Scientist: The target is an addiction module component from Cytophagales: MRVELEEIQLVEHFLYGKLSEAAELDMEVRMLWDREWKEQVAHQQLSYKALQEAGRKQLRQELEQIHQRLFG

The starting antibody Fv, numbered sequentially along each chain, is: VH: EVQLVESGGGLVQPGRSLRLSCTASGFIFRFRIMSWVRQAPGKGLEWVAEIEQHQGEIHTEYAESVKGRFTISRDDSKSIVYLQMNSLRTEDTALYYCTRVKEIYIPESPQFIYGMDVWGKGTTVTVSS VL: DIQMTQSPSSVSASVGDRVTITCRASQSIGISFNWYQQKPGKAPKLLIYAATKLQSGVPSRFSGSGSGTDFTLTISSLQPEDFASYFCQQKYGSLWTFGGGTKVEME

Predicted complex (target, then binder):
């Protein structure tokens, strides 16, 4: 399956909060009738949530190592 | 035009209940996190509650000051968010705002951050003997 | 609970002045931090999100800086419409907390 560069950028702009109110509404309306679009947005959002969690986990591990070195 | 219109405020005695409503228009309501924020006369802002529909499930959070007394709910078919306020106290006297929450991914961090990007004009609740 | 200490509580300034408002979090919150403007008799309006990013329609004379615990809102050249109250806000976990507010008023 080929993913258009324009479609990738549009999903990014939507999730980054870069769209105008009117454009954001258009994307949300599209999610109501275009299942493939809705799934792409959901998958990309899930990927961003996973990156967020991975970053938080890494930070916790680094802070625990620092704490153990200082007080351990 | 995006609008949030609150209603249901009024004068009520301590210990009584009141239900606020917020009617939303101009956006797809079921996709958005909604919140209540209050402002006592001459005071600052205090968050009250938020509600999100996520993957078919409702998630809510409450400020400690109202937990157990207030209930936030939503009717996605009518684009309305509610705040049921039970066991009201004089310190609950405030202008109550309905807000829409914006969720934004910040790739350089990486994380989602949240902000209240739309506010209604508020509805006044006065709790007095 | 994350406390937000905002200062000053008020500032008297003239049109054209540079105004700086600060907010301190009781623990590190990264960039989970926003600024709001509230004009008398009006609802608050989102001004800056993620500590530094201007909301759509906000003039470039407003800027935000900071991360972690110390945050600053700067108005580079105060305009008549900028006399208002300003509130900082955090949302690091599941709870929202506002700062106490800063009233910017005409000298």
């Amino acid at each position: 399956m080929r993913v258009e560069l324009e479609e990738i950028q549009l999903v990014e702009h939507f999730l980054y909060g870069k769209l105008s109110e009117a454009a954001e509404l258009d994307m949300e309306v599209r999610m109501l009738w275009d299942r493939e679009w809705k799934e792409q947005v959901a998958h990309q959002q899930l990927s961003y949530k996973a990156l967020q969690e991975a970053g938080r986990k890494q930070l916790r591990q680094e802070l625990e190592q620092i704490h153990q070195r200082l007080f351990g | 035009e995006v609008q949030l219109v609150e209603s249901g405020g009024g004068l009520v005695q301590p210990g009584r209940s009141l239900r606020l409503s917020c009617t939303a228009s101009g956006f797809i309501f079921r996709f958005r996190i909604m919140s209540w924020v209050r402002q006592a006369p001459g005071k600052g802002l205090e968050w009250v509650a938020e509600i999100e529909q996520h993957q078919g499930e409702i998630h809510t959070e409450y400020a400690e000051s109202v937990k157990g007394r207030f209930t936030i709910s939503r009717d996605d078919s009518k684009s309305i968010v509610y705040l049921q306020m039970n066991s009201l106290r004089t310190e609950d006297t405030a202008l109550y705002y309905c807000t829409r929450v914006k969720e934004i991914y910040i790739p350089e961090s990486p994380q989602f951050i949240y902000g209240m990007d739309v506010w209604g004009k508020g509805t006044t609740v006065t709790v007095s003997s | 609970d994350i406390q937000m200490t905002q200062s000053p509580s008020s500032v008297s300034a003239s049109v054209g002045d540079r105004v700086t408002i600060t907010c301190r979090a009781s623990q590190s919150i990264g960039i989970s931090f926003n600024w709001y403007q509230q004009k008398p008799g009006k609802a608050p309006k989102l001004l800056i999100y993620a500590a530094t990013k201007l909301q759509s329609g906000v003039p470039s004379r407003f800027s935000g800086s900071g991360s972690g615990t110390d945050f600053t809102l700067t108005i580079s050249s105060l305009q008549p419409e900028d006399f208002a109250s300003y509130f900082c806000q955090q949302k690091y976990g599941s709870l929202w907390t506002f700062g106490g507010g800063t009233k910017v008023e005409m000298e």

Colleague: All structures and binding outcomes here are computed predictions, not measurements.

Scientist: Round one changes heavy glycine 26 to glutamate, isoleucine 28 to valine and arginine 32 to histidine. What happens?

Colleague: Gly26 grazes target Glu21 and Leu25, Ile28 rests against Leu25, Glu28 and Val29, and Arg32 forms salt bridges with Glu24 and Glu28. The combination is predicted to weaken binding greatly. No reliable pose emerges; losing the salt bridges may contribute, but no replacement is isolated.

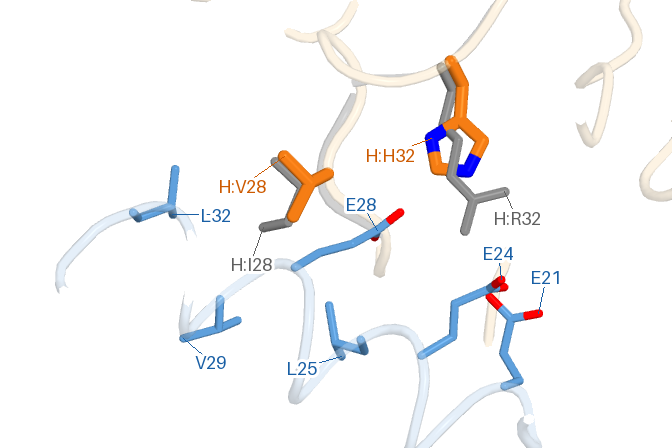
Heavy isoleucine 28 to valine and arginine 32 to histidine are overlaid on the parent's pose near target Glu24, Leu25 and Glu28, with old side chains gray, new ones orange and target residues blue. In every panel, a dashed line is a polar contact in that particular model; the text goes by what most predictions agree on, which may be fewer bonds.

Scientist: What about heavy tyrosine 105 to glutamate, proline 110 to glycine and tyrosine 114 to arginine?

Colleague: In CDR-H3, Tyr105 touches target Tyr16 and Tyr48 and shares a backbone hydrogen bond with Leu15. Pro110 meets target Leu51, and Tyr114 hydrogen-bonds to Lys49. These replacements are expected to reduce affinity sharply. The pose is uncertain, perhaps because charges replace rings that fit the surface.

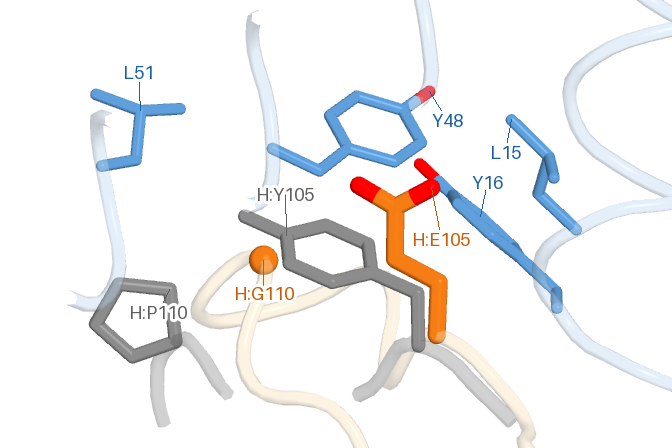
Heavy tyrosine 105 to glutamate and proline 110 to glycine, overlaid on the parent's pose near target Tyr16, Tyr48 and Leu51.

Scientist: And heavy proline 110 to glycine alone?

Colleague: Removing that ring beside target Leu51 is predicted to weaken binding. There is no dependable pose, though glycine may loosen a loop that proline stiffens.

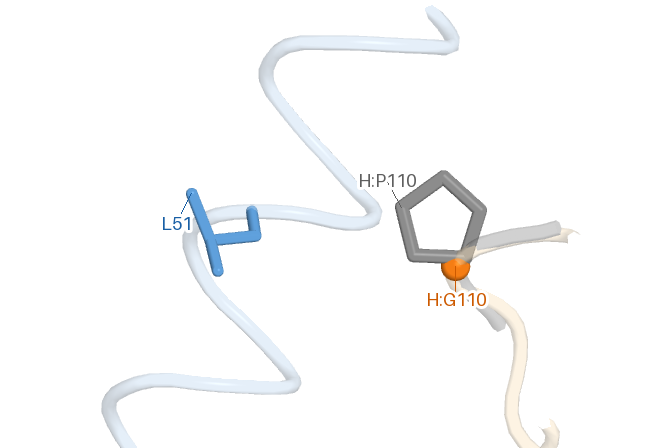
Heavy proline 110 to glycine, beside target Leu51.

Scientist: Next is heavy arginine 100 to asparagine.

Colleague: Arg100, at the base of CDR-H3, forms a salt bridge with target Glu21. The replacement is expected to reduce affinity greatly. The placement is unresolved; lost charge or altered loop support could be responsible.

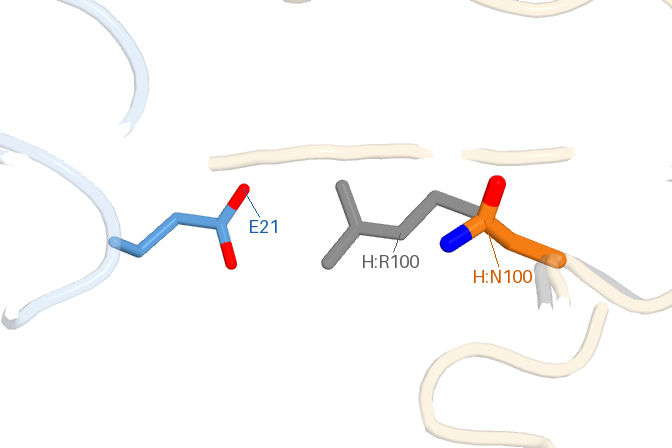
Heavy arginine 100 to asparagine, overlaid on the parent's pose near target Glu21.

Scientist: How does heavy proline 107 to tyrosine fare?

Colleague: Pro107 in CDR-H3 lies against target Tyr16. Tyrosine is predicted to weaken binding severely. Without a trustworthy pose, I can only infer that proline's compact, rigid ring suits this spot.

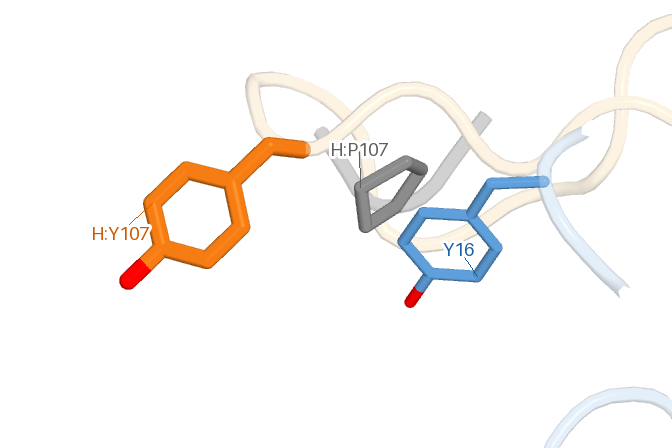
Heavy proline 107 to tyrosine, beside target Tyr16.

Scientist: Round six combines heavy glutamate 103 to tyrosine, isoleucine 104 to phenylalanine and proline 107 to tyrosine.

Colleague: Glu103 hydrogen-bonds to target Gln45 and pairs with Lys49's charge. Ile104 touches target Tyr16 and Gly17, and Pro107 also meets Tyr16. The trio is expected to reduce affinity steeply. No clear pose results, and since Tyr107 alone is damaging, the other replacements cannot be judged.

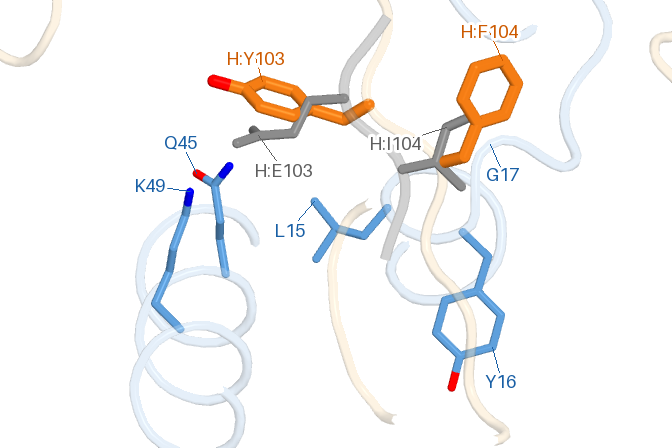
Heavy glutamate 103 to tyrosine and isoleucine 104 to phenylalanine, overlaid on the parent's pose near target Tyr16, Gln45 and Lys49.

Scientist: What of heavy arginine 100 to tyrosine?

Colleague: This again replaces the partner of target Glu21, and is predicted to weaken binding greatly. The pose is unsettled. Apparently neither a small amide nor an aromatic ring substitutes for the long, positive arginine. The starting design is still the parent.

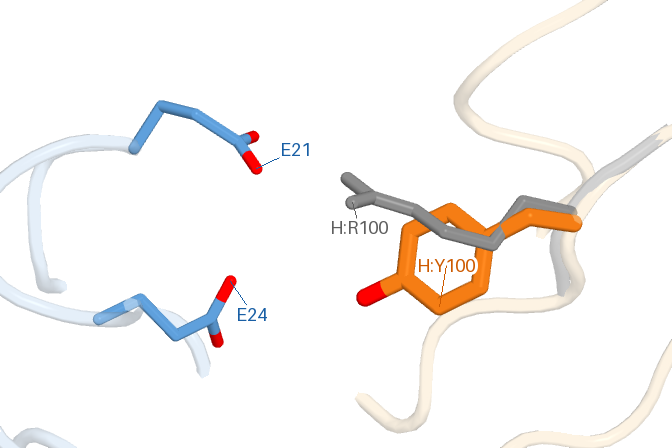
Heavy arginine 100 to tyrosine, overlaid on the parent's pose near target Glu21 and Glu24.

Scientist: And heavy glycine 115 to tyrosine?

Colleague: Gly115 in CDR-H3 has no consistent target contact. The replacement is predicted to strengthen binding greatly, and this design becomes the parent. Tyr115 has no consistent contact either, but light Tyr92 now lies against target Arg56. Target Glu21 loses its contacts with heavy Val2 and Arg100, along with its proximity to the like-charged heavy Asp117. The effect seems indirect, perhaps through a reshaped loop or shifted docking angle.

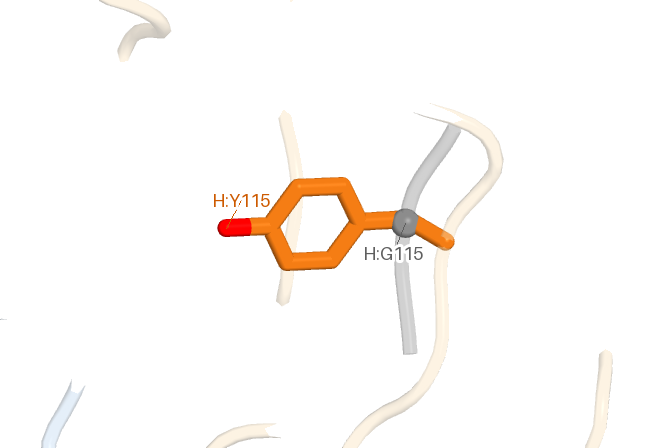
Heavy glycine 115 to tyrosine, with no target residue close enough to draw.

Scientist: Round nine changes heavy phenylalanine 112 to isoleucine.

Colleague: Phe112 in CDR-H3 presses against target Gln45, Tyr48 and Lys49, with a backbone hydrogen bond to Gln52. Isoleucine is expected to reduce affinity. It keeps that bond and touches Tyr48, Lys49 and Gln52, but misses Gln45. Heavy Glu103 also loses both partners, and heavy Gln111 leaves target Gln52. The broad ring probably helps seat its neighbors.

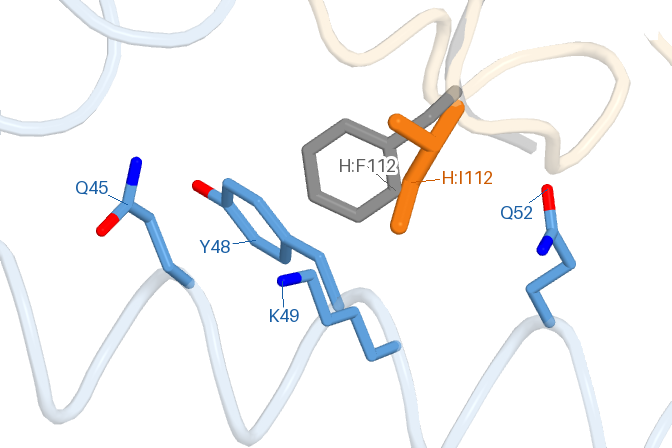
Heavy phenylalanine 112 to isoleucine, among target Gln45, Tyr48, Lys49 and Gln52.

Scientist: What follows from heavy phenylalanine 27 to glutamate, tyrosine 105 to serine and proline 107 to glycine?

Colleague: Phe27 in CDR-H1 brushes target Leu25, while Tyr105 and Pro107 both meet target Tyr16. This set is predicted to weaken binding drastically. No firm pose appears, possibly because smaller residues leave the target's aromatic patch uncovered.

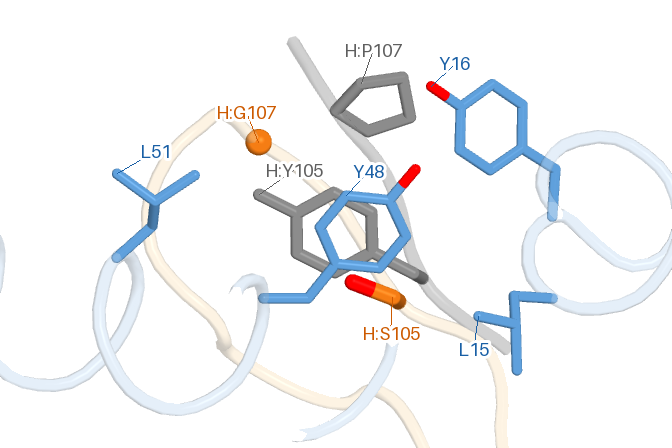
Heavy tyrosine 105 to serine and proline 107 to glycine, overlaid on the parent's pose near target Tyr16 and Tyr48.

Scientist: Then heavy isoleucine 104 to leucine and tyrosine 105 to aspartate, with light tyrosine 92 to leucine?

Colleague: The heavy pair covers the area around target Tyr16, and Tyr92 in CDR-L3 meets target Arg56. Together, the replacements are expected to reduce affinity greatly. The new contacts are uncertain. Aspartate against an aromatic surface is a plausible cause, though not isolated.

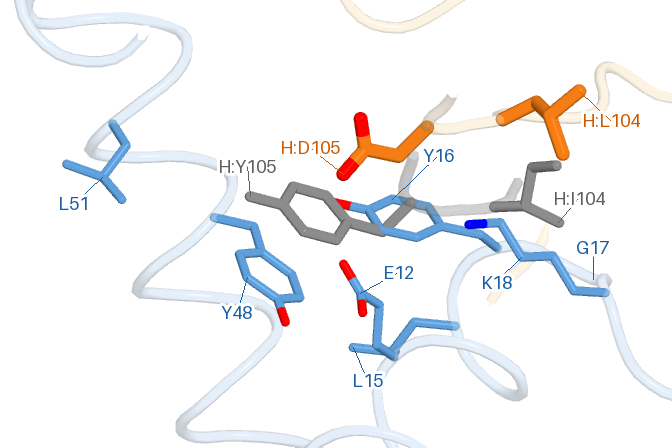
Heavy tyrosine 105 to aspartate and isoleucine 104 to leucine, near target Leu15, Tyr16, Gly17 and Tyr48.

Scientist: How about heavy isoleucine 28 to asparagine?

Colleague: In this parent, Ile28 in CDR-H1 touches target Leu25, Glu28, Val29 and Leu32. Asparagine is predicted to weaken binding sharply. It touches Glu28 and hydrogen-bonds to its backbone, but abandons the hydrophobic partners, while heavy Phe31 loses target Glu28. The polar bond probably cannot repay the lost packing.

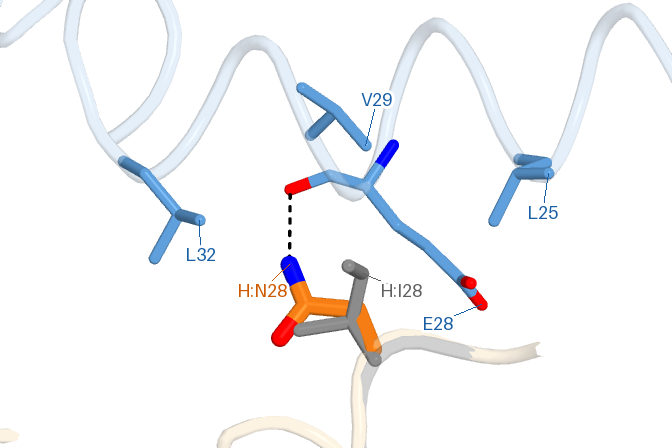
Heavy isoleucine 28 to asparagine, beside target Leu25, Glu28, Val29 and Leu32.

Scientist: Round thirteen brings heavy isoleucine 28 to valine and proline 110 to glycine, plus light glycine 93 to aspartate.

Colleague: Ile28 covers that same patch, Pro110 now only skims target Leu51 and Gln52, and Gly93 in CDR-L3 has no stable contact. The combination is expected to enhance affinity, and all three carry forward.

Val28 retains target Glu28, Val29 and Leu32. Gly110 grazes target Gln52, which heavy Gln111 leaves. Asp93 just reaches target Arg56, suggesting some charge attraction, although no single replacement can take credit. Glycine 110 may be tolerated now because proline's contact had already faded.

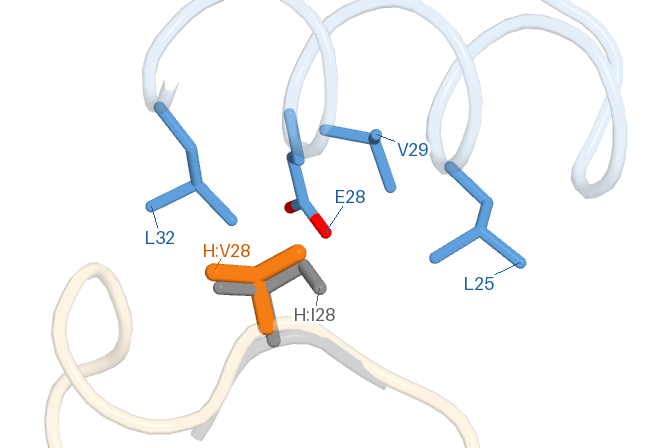
Heavy isoleucine 28 to valine, beside target Leu25, Glu28, Val29 and Leu32.

Scientist: Next come heavy phenylalanine 31 to lysine, tyrosine 105 to glutamine and phenylalanine 112 to glutamine.

Colleague: Phe31 in CDR-H1 rests on target Glu28, Met31 and Leu32, while the other two rings both touch target Tyr48. Replacing them is predicted to weaken binding severely. No convincing pose remains, plausibly because so much aromatic surface disappears.

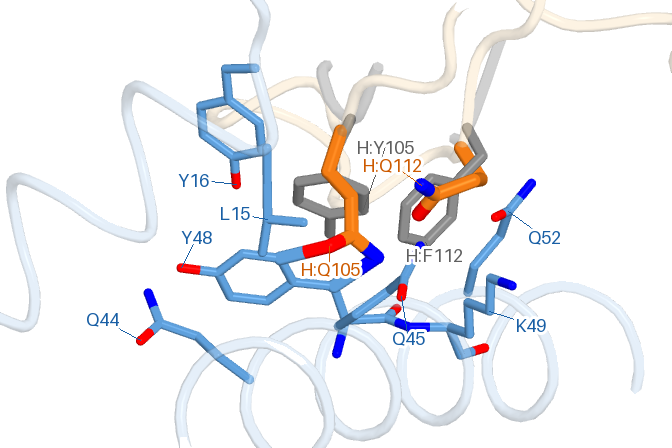
Heavy tyrosine 105 to glutamine and phenylalanine 112 to glutamine, near target Tyr16, Tyr48 and Lys49.

Scientist: And heavy tyrosine 105 to arginine by itself?

Colleague: Tyr105 still meets target Leu15, Tyr16 and Tyr48. Arginine is expected to reduce affinity greatly. The pose is unreliable, but a preference for an uncharged aromatic ring would fit every replacement tried here.

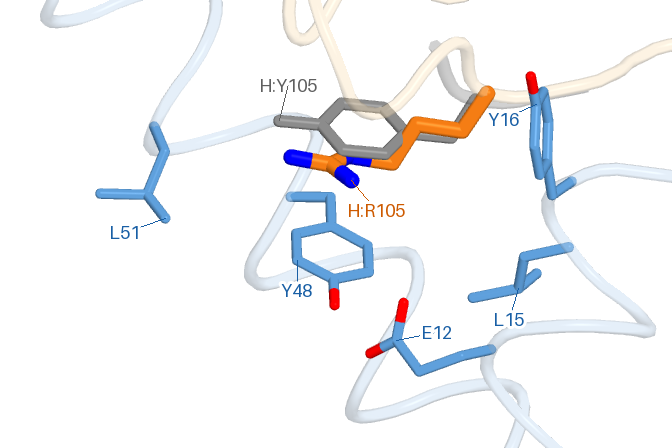
Heavy tyrosine 105 to arginine, near target Leu15, Tyr16 and Tyr48.

Scientist: What about heavy arginine 30 to glutamine with light serine 32 to alanine?

Colleague: Arg30 in CDR-H1 lightly brushes target Leu32, and Ser32 in CDR-L1 has no persistent contact. The pair is predicted to strengthen binding and is kept. Gln30 settles against target Leu32, Ala32 still lacks steady contact, and light Tyr92 gains a hydrogen bond to target Arg56. Neutral glutamine may suit leucine better, but alanine could also act indirectly.

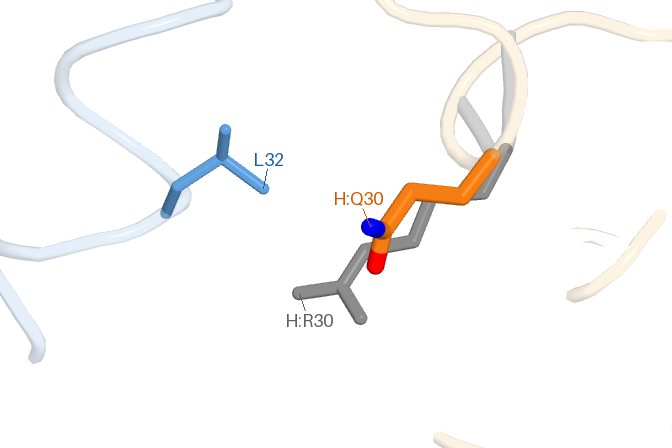
Heavy arginine 30 to glutamine, beside target Leu32.

Scientist: Which design is best overall?

Colleague: That one, carrying heavy Val28, Gln30, Gly110 and Tyr115 with light Ala32 and Asp93. Together they are expected to enhance affinity greatly over the start, with a confidently modelled interface: VH: EVQLVESGGGLVQPGRSLRLSCTASGFVFQFRIMSWVRQAPGKGLEWVAEIEQHQGEIHTEYAESVKGRFTISRDDSKSIVYLQMNSLRTEDTALYYCTRVKEIYIPESGQFIYYMDVWGKGTTVTVSS VL: DIQMTQSPSSVSASVGDRVTITCRASQSIGIAFNWYQQKPGKAPKLLIYAATKLQSGVPSRFSGSGSGTDFTLTISSLQPEDFASYFCQQKYDSLWTFGGGTKVEME

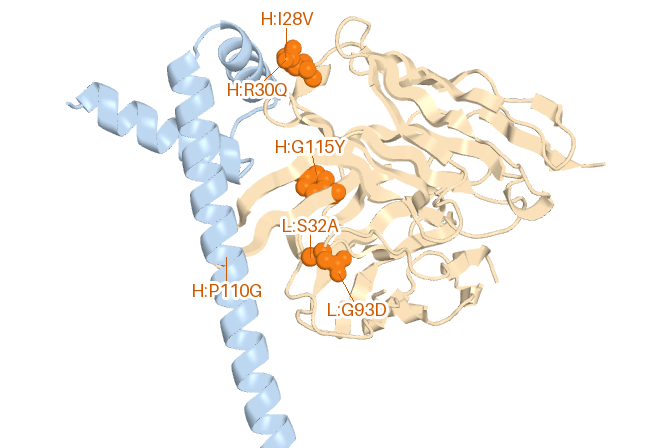
The final complex, with the target pale blue, the binder pale orange and side chains differing from the start as orange spheres.

Scientist: So what does this target want from a binder?

Colleague: The predictions favor aromatic rings at heavy 105 and 112 against target Tyr48, with heavy Ile104 and compact Pro107 joining Tyr105 on target Tyr16. They favor hydrophobic side chains at heavy 28 and 31 around target Leu32, with Gln30 alongside.

Complementary charges surround this packing: heavy Arg32 meets target Glu24 and Glu28, heavy Lys102 meets Glu24, and heavy Glu103 meets Lys49, which also hydrogen-bonds to heavy Tyr114. Light Tyr92 engages target Arg56, apparently helped indirectly by heavy Tyr115.

The predictions argue against charge at heavy 105, bulk at 107, a polar residue at 28 and losing the ring at 112. Heavy Arg100 is best retained too, although it is replaced only in designs whose parent still has its salt bridge.